# Designing a minibinder for an Mth938-like domain

The surface this binder covers is a proline-rich loop with an exposed leucine and phenylalanine, bordered by a helix, a strand and several charged side chains. It belongs to an Mth938-like domain-containing protein from Betaproteobacteria, and the binder is a helical protein of 67 residues. All structures and binding effects here are computed, not measured.

Target sequence: MKFQREASSEFAITGYTAESVSVAGVEHRQSLLVSHQSVAAPWPVASFAEITASTVAAAIQVQPEIVIIGTGKKLRFPPPDALRPLRDASIGFEVMDTAAACRTYNVLLGEGRQVAALLLIE

Starting binder: GLSREERRQERYARKLMELIRRMQRKGFPEIYDIVAEKDPAAAERLSRRMSPEDREEFLRLFRAYVA

Predicted complex (target, then binder):
Amino acid sequence: MKFQREASSEFAITGYTAESVSVAGVEHRQSLLVSHQSVAAPWPVASFAEITASTVAAAIQVQPEIVIIGTGKKLRFPPPDALRPLRDASIGFEVMDTAAACRTYNVLLGEGRQVAALLLIE
Amino acid sequence: GLSREERRQERYARKLMELIRRMQRKGFPEIYDIVAEKDPAAAERLSRRMSPEDREEFLRLFRAYVA
């Protein structure tokens, strides 16, 4: 029997604070990659400055149609070079603070979209 | 929490990103890069291709953001 409101799938964000994000009830206190098709993975980014082409490229491996980039406690704009891997792969992206990214990711995930989120926790 | 100035700055950043998304759909794909680089000369040049209403909103938000 399948539960009707399985919006809390193993990929869903179930909570967040200023210092943490919980995925399927598991708390993560360091930056993470979450996606529509894989369990949360560590994202080796501890500050906004470490959002670069090489670290953003991590999202491509989960084959998303769109990447939500959470820039931490406030909205900041990653430089164009950091976003080049997504552009070269024709993957859409949106930039917002991490709390908003958690909410937006859950909305898109619940709609059945192929979404990934790169979530900075600083 | 946040000071009055910090709340004002965050509000401008959010509005600017919303404008960026709208202008990208209107055929201004370079707007994100110009904002991210904080390049005022490029922003001015880009604004001249916008409608008067969009130009006014863009320059207001951009200038408040980079200040």
């Amino acid at each position: 029997m399948k539960f009707q409101r399985e919006a809390s799938s193993e990929f869903a964000i179930t909570g967040y604070t200023a210092e943490s994000v919980s995925v399927a009830g598991v708390e993560h206190r360091q930056s993470l990659l979450v996606s529509h098709q894989s369990v949360a993975a560590p994202w080796p980014v501890a500050s906004f400055a470490e959002i670069t082409a090489s670290t953003v490229a991590a999202a491509i491996q989960v084959q998303p149609e769109i990447v939500i980039i959470g820039t931490g406690k406030k909205l900041r704009f990653p430089p164009p070079d950091a976003l080049r891997p997504l552009r070269d792969a024709s993957i859409g992206f949106e930039v917002m603070d991490t709390a908003a990214a958690c909410r937006t990711y859950n909305v898109l995930l619940g709609e059945g979209r192929q979404v990934a989120a790169l979530l900075l926790i600083e | 929490g946040l000071s009055r100035e910090e709340r004002r700055q965050e509000r401008y950043a959010r509005k600017l990103m919303e404008l960026i998304r709208r202008m990208q759909r209107k055929g201004f794909p370079e707007i994100y890069d110009i904002v991210a680089e904080k390049d005022p000369a490029a922003a001015e040049r880009l604004s001249r291709r916008m409608s008067p209403e969009d130009r006014e909103e863009f320059l207001r938000l951009f200038r408040a953001y980079v200040a």

Binder helices 1, 2 and 4 converge on target F77. Each trial is compared with the parent, the best design so far.

## Helix 1 and the target loop

Trial 1 changes R to K at position 14 and M to A at position 17. Binder R14 only grazes target L75, while M17 rests on L75 and F77. The mutant's predicted binding is enhanced, and it becomes the parent. K14 forms a salt bridge with target D97, A17 still touches F77, and binder Y32 reaches target F93. A smaller residue may let the helices settle, though neither change is tested alone.

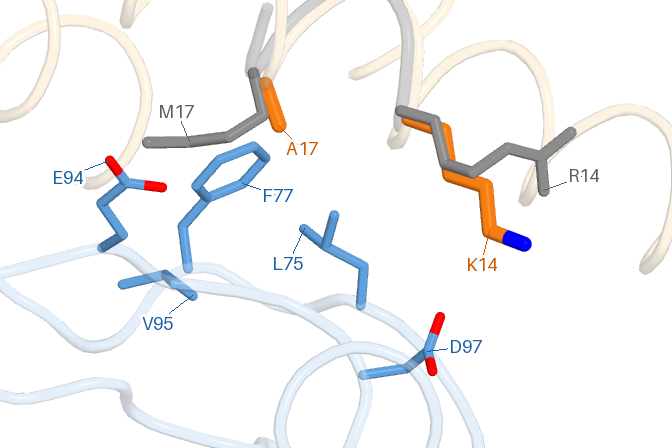
M to A at 17 and R to K at 14 near target L75, F77 and D97, with old side chains gray, new ones orange and target residues blue. The close-ups each come from a single predicted structure, whose polar contacts are dashed; the text counts only contacts that most of the models share.

Trial 2 changes A to V at position 17 and Y to I at position 32. A17 touches target F77; Y32 lies against F77, L83, F93 and V95 and hydrogen-bonds to the P78 backbone. Carrying both, the modelled complex appears far less stable, with no reliable placement for the binder. Isoleucine lacks tyrosine's ring and hydroxyl, a plausible cause.

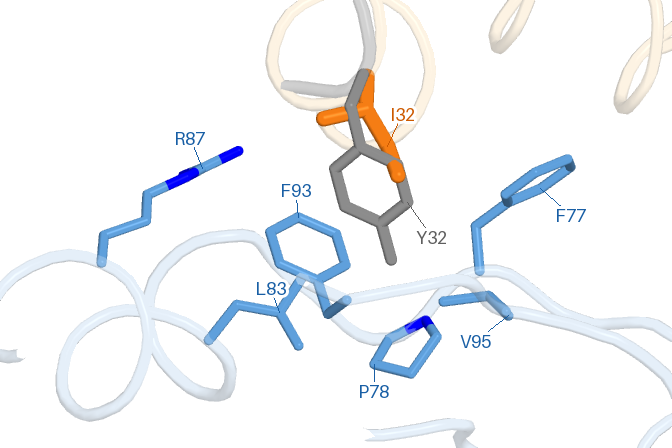
Y to I at 32, overlaid on the earlier pose, near target F77, P78 and L83.

## Helix 2 and its neighbors

In trial 3, consider K to Q at position 14 and D to K at position 33. K14 pairs with target D97; D33 touches P80 and pairs with R87. The changes tend to worsen predicted binding greatly, leaving the pose uncertain. Lysine facing R87 would turn attraction into repulsion.

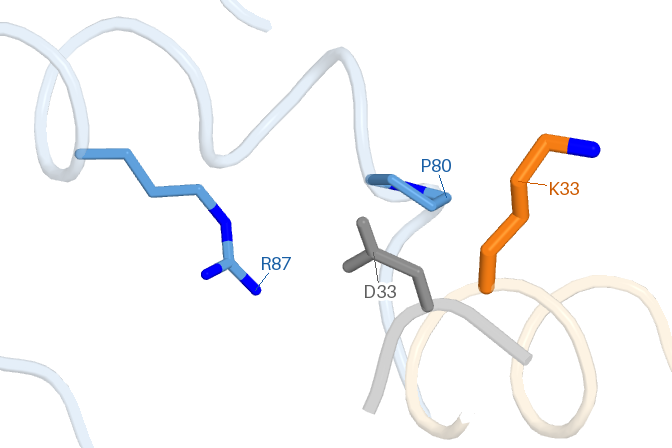
D to K at 33 beside target P80 and R87.

Trial 4 changes A to R at position 36 and E to V at position 37, both resting on target P80. This is a predicted loss for binding. V37 stays on P80, and R36 spreads along F77 to P80, hydrogen-bonding to the F77 backbone. However, binder E10 leaves target K74 and L75, suggesting that the added bulk shifts the binder.

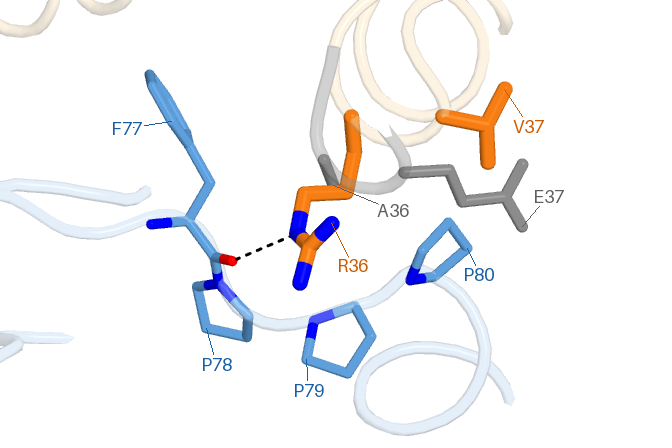
A to R at 36 and E to V at 37 along target F77 to P80.

## Around L75 and F77

Trial 5 changes A to E at position 13 and A to S at position 17, alanines that touch target L75 and F77 respectively. With these, the binder is expected to grip worse. E13 stays on L75 and S17 hydrogen-bonds to the V95 backbone, but binder E10 loses its bond to L75 and K14 its bridge to D97. Polar groups probably suit this greasy patch poorly.

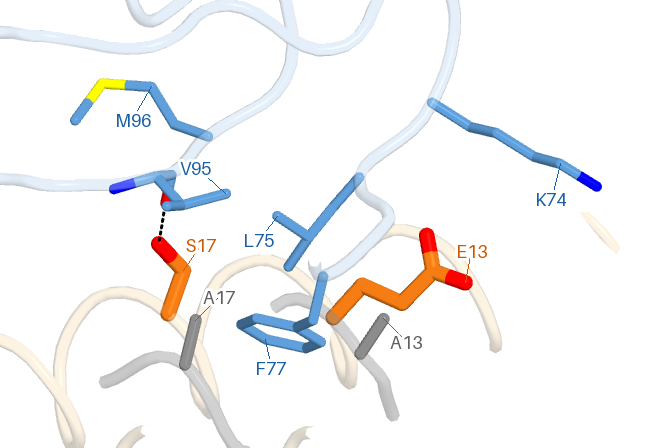
A to E at 13 and A to S at 17 near target L75, F77 and V95.

Trial 6 changes A to D at position 17 and Y to F at position 65; both original residues contact target F77. The mutant's computed binding is sharply diminished. F65 keeps its contact and D17 lies against L75 and F77, while K14 releases target D97 and Y32 releases F93. Stripping water from a carboxylate beside hydrophobic residues is a likely cost.

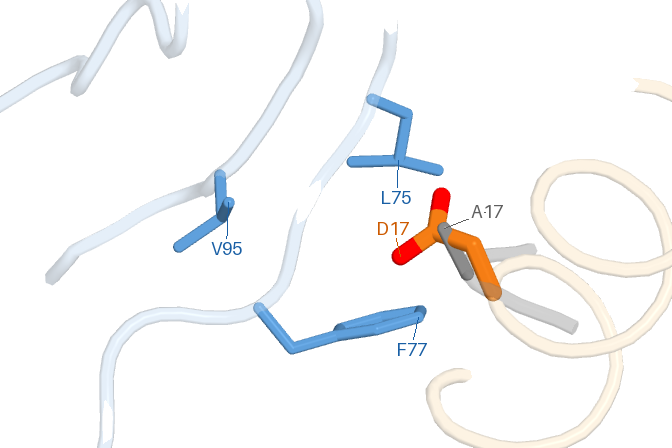
A to D at 17 near target L75, F77 and V95.

Trial 7 changes Y to L at position 32 and Y to D at position 65, replacing tyrosines that both contact target F77. The modelled complex appears much less stable, and no dependable pose emerges. F77 may need these aromatic neighbors.

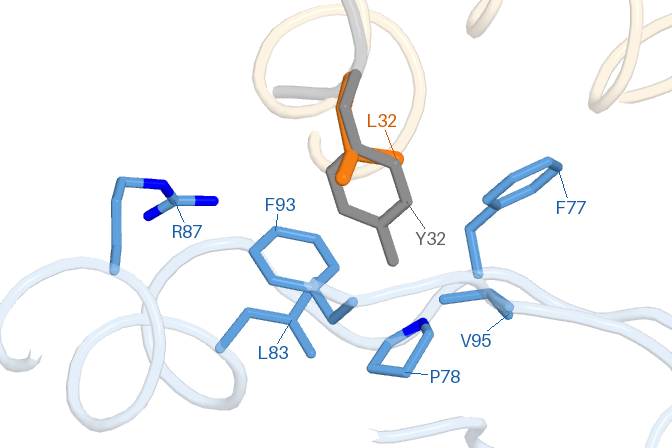
Y to L at 32 near target F77, P78 and L83.

## Between K74 and E94

In trial 8, consider E to N at position 10 and L to I at position 19. E10 touches target K74 and L75, hydrogen-bonds to the L75 backbone and sits near the like-charged D97; L19 has no lasting target contact. The pair tends to improve predicted binding greatly and joins the parent. N10 keeps the K74 contact and the hydrogen bond, I19 stays clear, and binder L2 reaches target K73. A neutral amide plausibly preserves the bond without repelling D97.

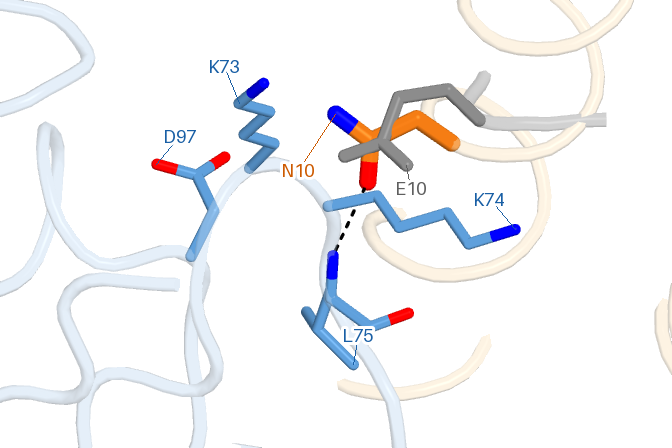
E to N at 10 near target K74, L75 and D97.

Trial 9 changes R to T at position 21 and Y to N at position 32. R21 forms a salt bridge with target E94, and Y32 contacts F77, P78 and L83. This is a large predicted loss, with the binder's position unresolved. Both replacements are probably too short to reach those partners.

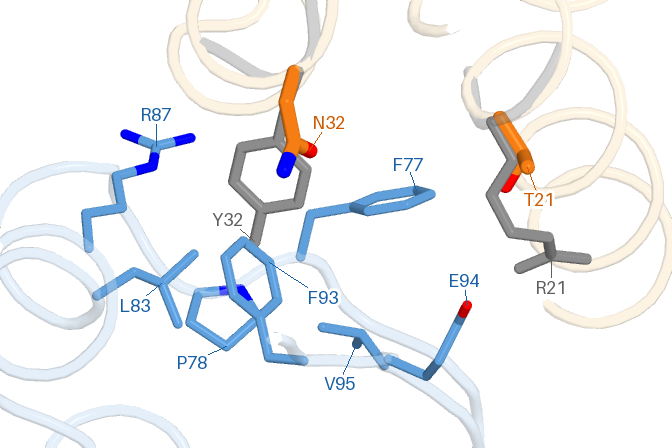
R to T at 21 and Y to N at 32, overlaid on the earlier pose, near target F77, L83 and E94.

Trial 10 changes L to K at position 2 and Y to F at position 65, which touch target K73 and F77 respectively. This binder is expected to grip worse. K2 finds no stable partner, while F65 remains on F77. Repulsion from the target's lysines or the missing hydroxyl could be responsible.

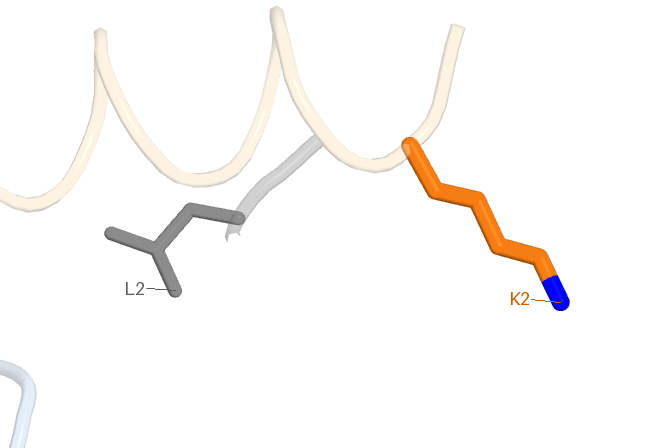
L to K at 2, with the old binder overlaid on the new pose and no target residue near enough to draw.

Trial 11 changes N to E at position 10 and K to R at position 26. N10 contacts target K74 and the L75 backbone; K26 has no regular partner. The mutant's predicted binding is diminished. R26 stays free, and E10 keeps the hydrogen bond but again sits near D97, while binder L2 and A13 lose their contacts. This supports a preference for a neutral residue at 10.

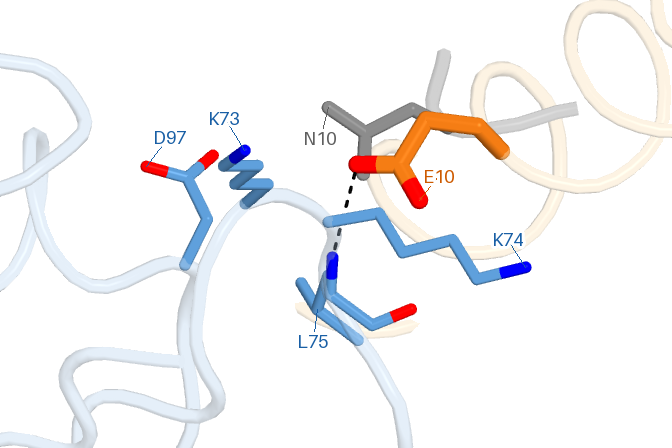
N to E at 10 near target K74, L75 and D97.

Trial 12 changes L to K at position 2 and N to T at position 10, where the parent touches target K73, K74 and the L75 backbone. Carrying these, the modelled complex appears far less stable. K2 disengages, and T10 touches K74 without bonding to L75. Since the lysine change is shared with the milder trial 10, threonine's missing hydrogen bond probably adds to the cost.

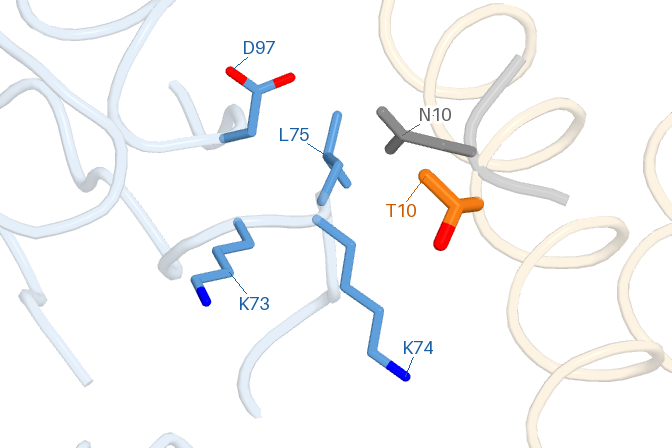
N to T at 10 near target K74 and L75.

## Facing L75 and D97

In trial 13, consider A to E at position 13 and K to Y at position 14. A13 touches target L75, and K14 pairs with D97. These tend to worsen predicted binding markedly. E13 stays on L75 and Y14 hydrogen-bonds to D97, but binder N10 loses its bond to L75. The larger side chains may push the helix away.

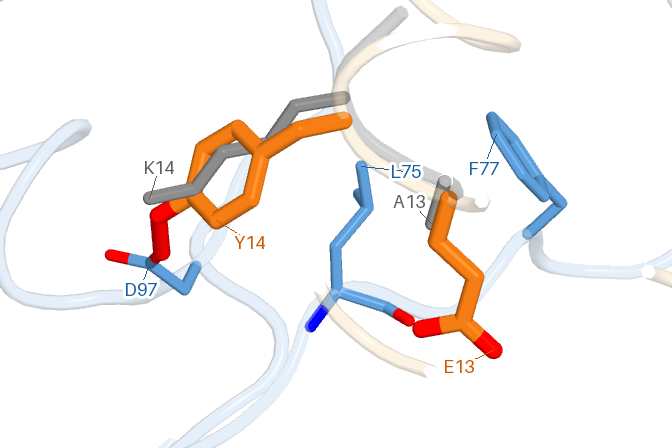
A to E at 13 and K to Y at 14 near target L75, F77 and D97.

Trial 14 changes K to E at position 14 and F to Y at position 28. K14 bridges to target D97, while F28 makes no persistent contact. The pair is predicted to be roughly binding-neutral, and the parent stays. Y28 remains unengaged, and E14 puts like charge beside D97. New contacts from binder A36 and Y65 to target F77 may compensate, but the salt bridge looks dispensable.

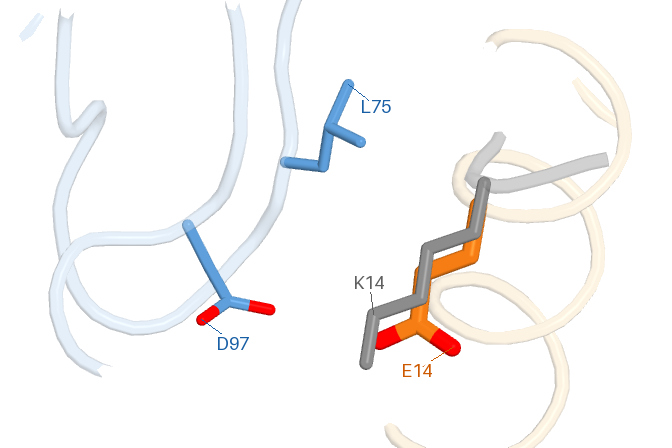
K to E at 14 near target L75 and D97.

Trial 15 changes A to G at position 13 and L to A at position 16, which rest on target L75 and F77 respectively. This binder is expected to grip far worse. G13 scarcely reaches either, although A16 still touches F77. Less hydrophobic surface is probably buried, and glycine may loosen the helix.

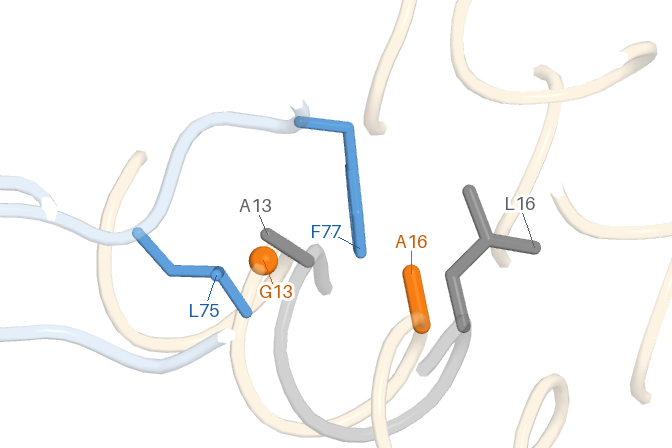
A to G at 13 and L to A at 16 beside target L75 and F77.

## The periphery and helix 2

Trial 16 changes Q to I at position 24 and L to V at position 61, neither in sustained contact with the target. The mutant's predicted binding is enhanced, and it becomes the parent. Both new residues stay off the interface; binder E6 gains a salt bridge with target K74, and L2 leaves K73. The contacts do not clearly explain the gain.

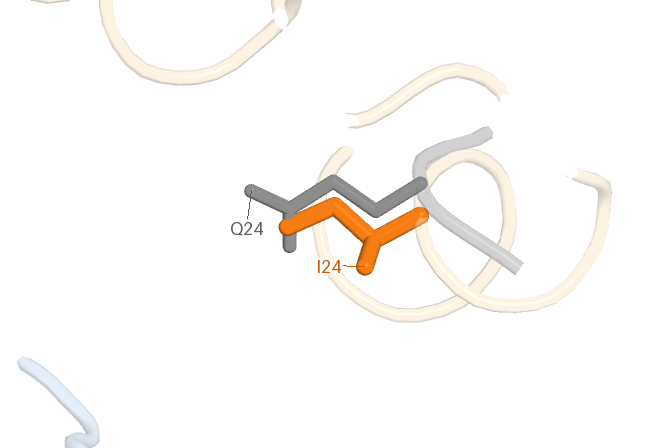
Q to I at 24, with no target residue near enough to draw.

Trial 17 changes E to I at position 6 and Y to H at position 32. E6 pairs with target K74; Y32 contacts F77, L83, F93 and the P78 backbone. The modelled complex appears far less stable and has no trustworthy pose. Isoleucine cannot pair with K74, and histidine's smaller, more polar ring probably cannot replace tyrosine's.

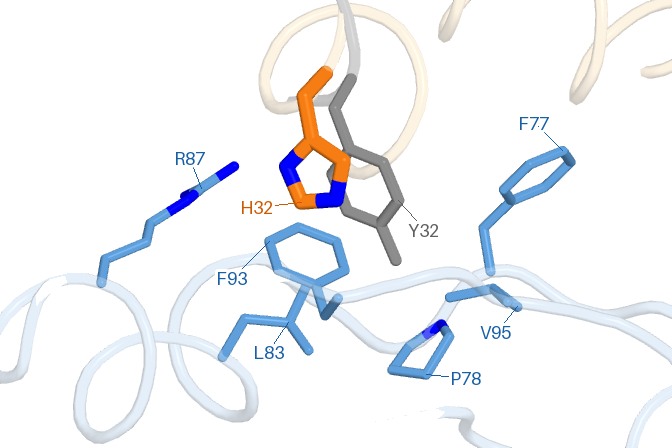
Y to H at 32, overlaid on the earlier pose, near target F77, L83 and F93.

In trial 18, consider A to L at position 17 and A to E at position 36, alanines touching target F77 and P80 respectively. They tend to worsen predicted binding severely. L17 contacts L75 and F77, and E36 contacts F77, P79 and P80, yet binder Y32, D33 and E37 lose target F93, R87 and P80 respectively. The bulk seems to pry helix 2 away.

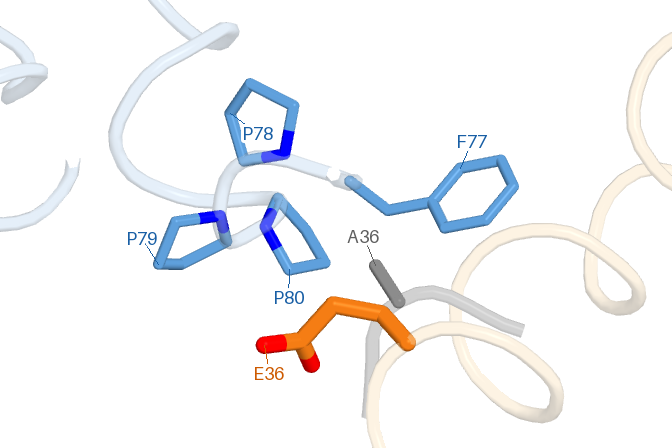
A to E at 36 along target F77 to P80.

## The whole interface

The best design comes from trial 16 and carries the changes of trials 1, 8 and 16. It is predicted to bind far better than the start, with a confidently modelled interface.

Final binder: GLSREERRQNRYAKKLAEIIRRMIRKGFPEIYDIVAEKDPAAAERLSRRMSPEDREEFLRVFRAYVA

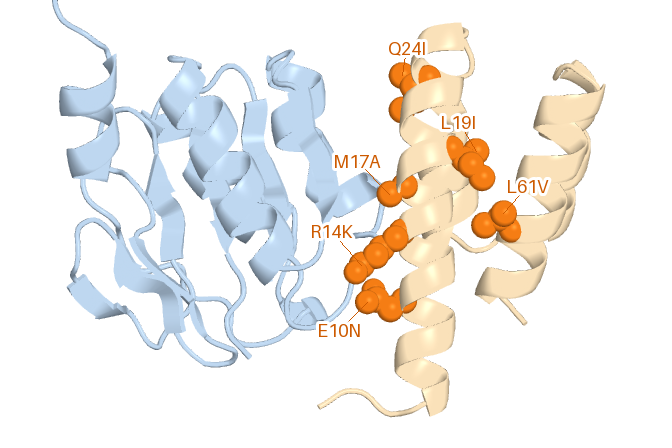
The final complex, with the target pale blue, the binder pale orange and changed side chains as orange spheres.

The predictions favor enclosing target F77 with hydrophobic binder residues: L16, A17, I20, Y32, V35 and Y65. Tyrosine at 32 looks especially important, offering a ring for packing and a hydrogen bond to the P78 backbone. Every variant replacing it loses a reliable pose, though each carries a second change.

Alanine is favored at binder positions 13, 17 and 36, where bulk, polarity or, at 13, glycine accompanies poorer predicted binding. Position 10 favors a neutral amide that reaches the target L75 backbone. At the rim, acidic residues at 6 and 33 complement target K74 and R87, while the charge at 14 seems negotiable. The predictions argue against lysine at 2 or 33, and against adding contacts with side chains too large for the close fit around the target loop.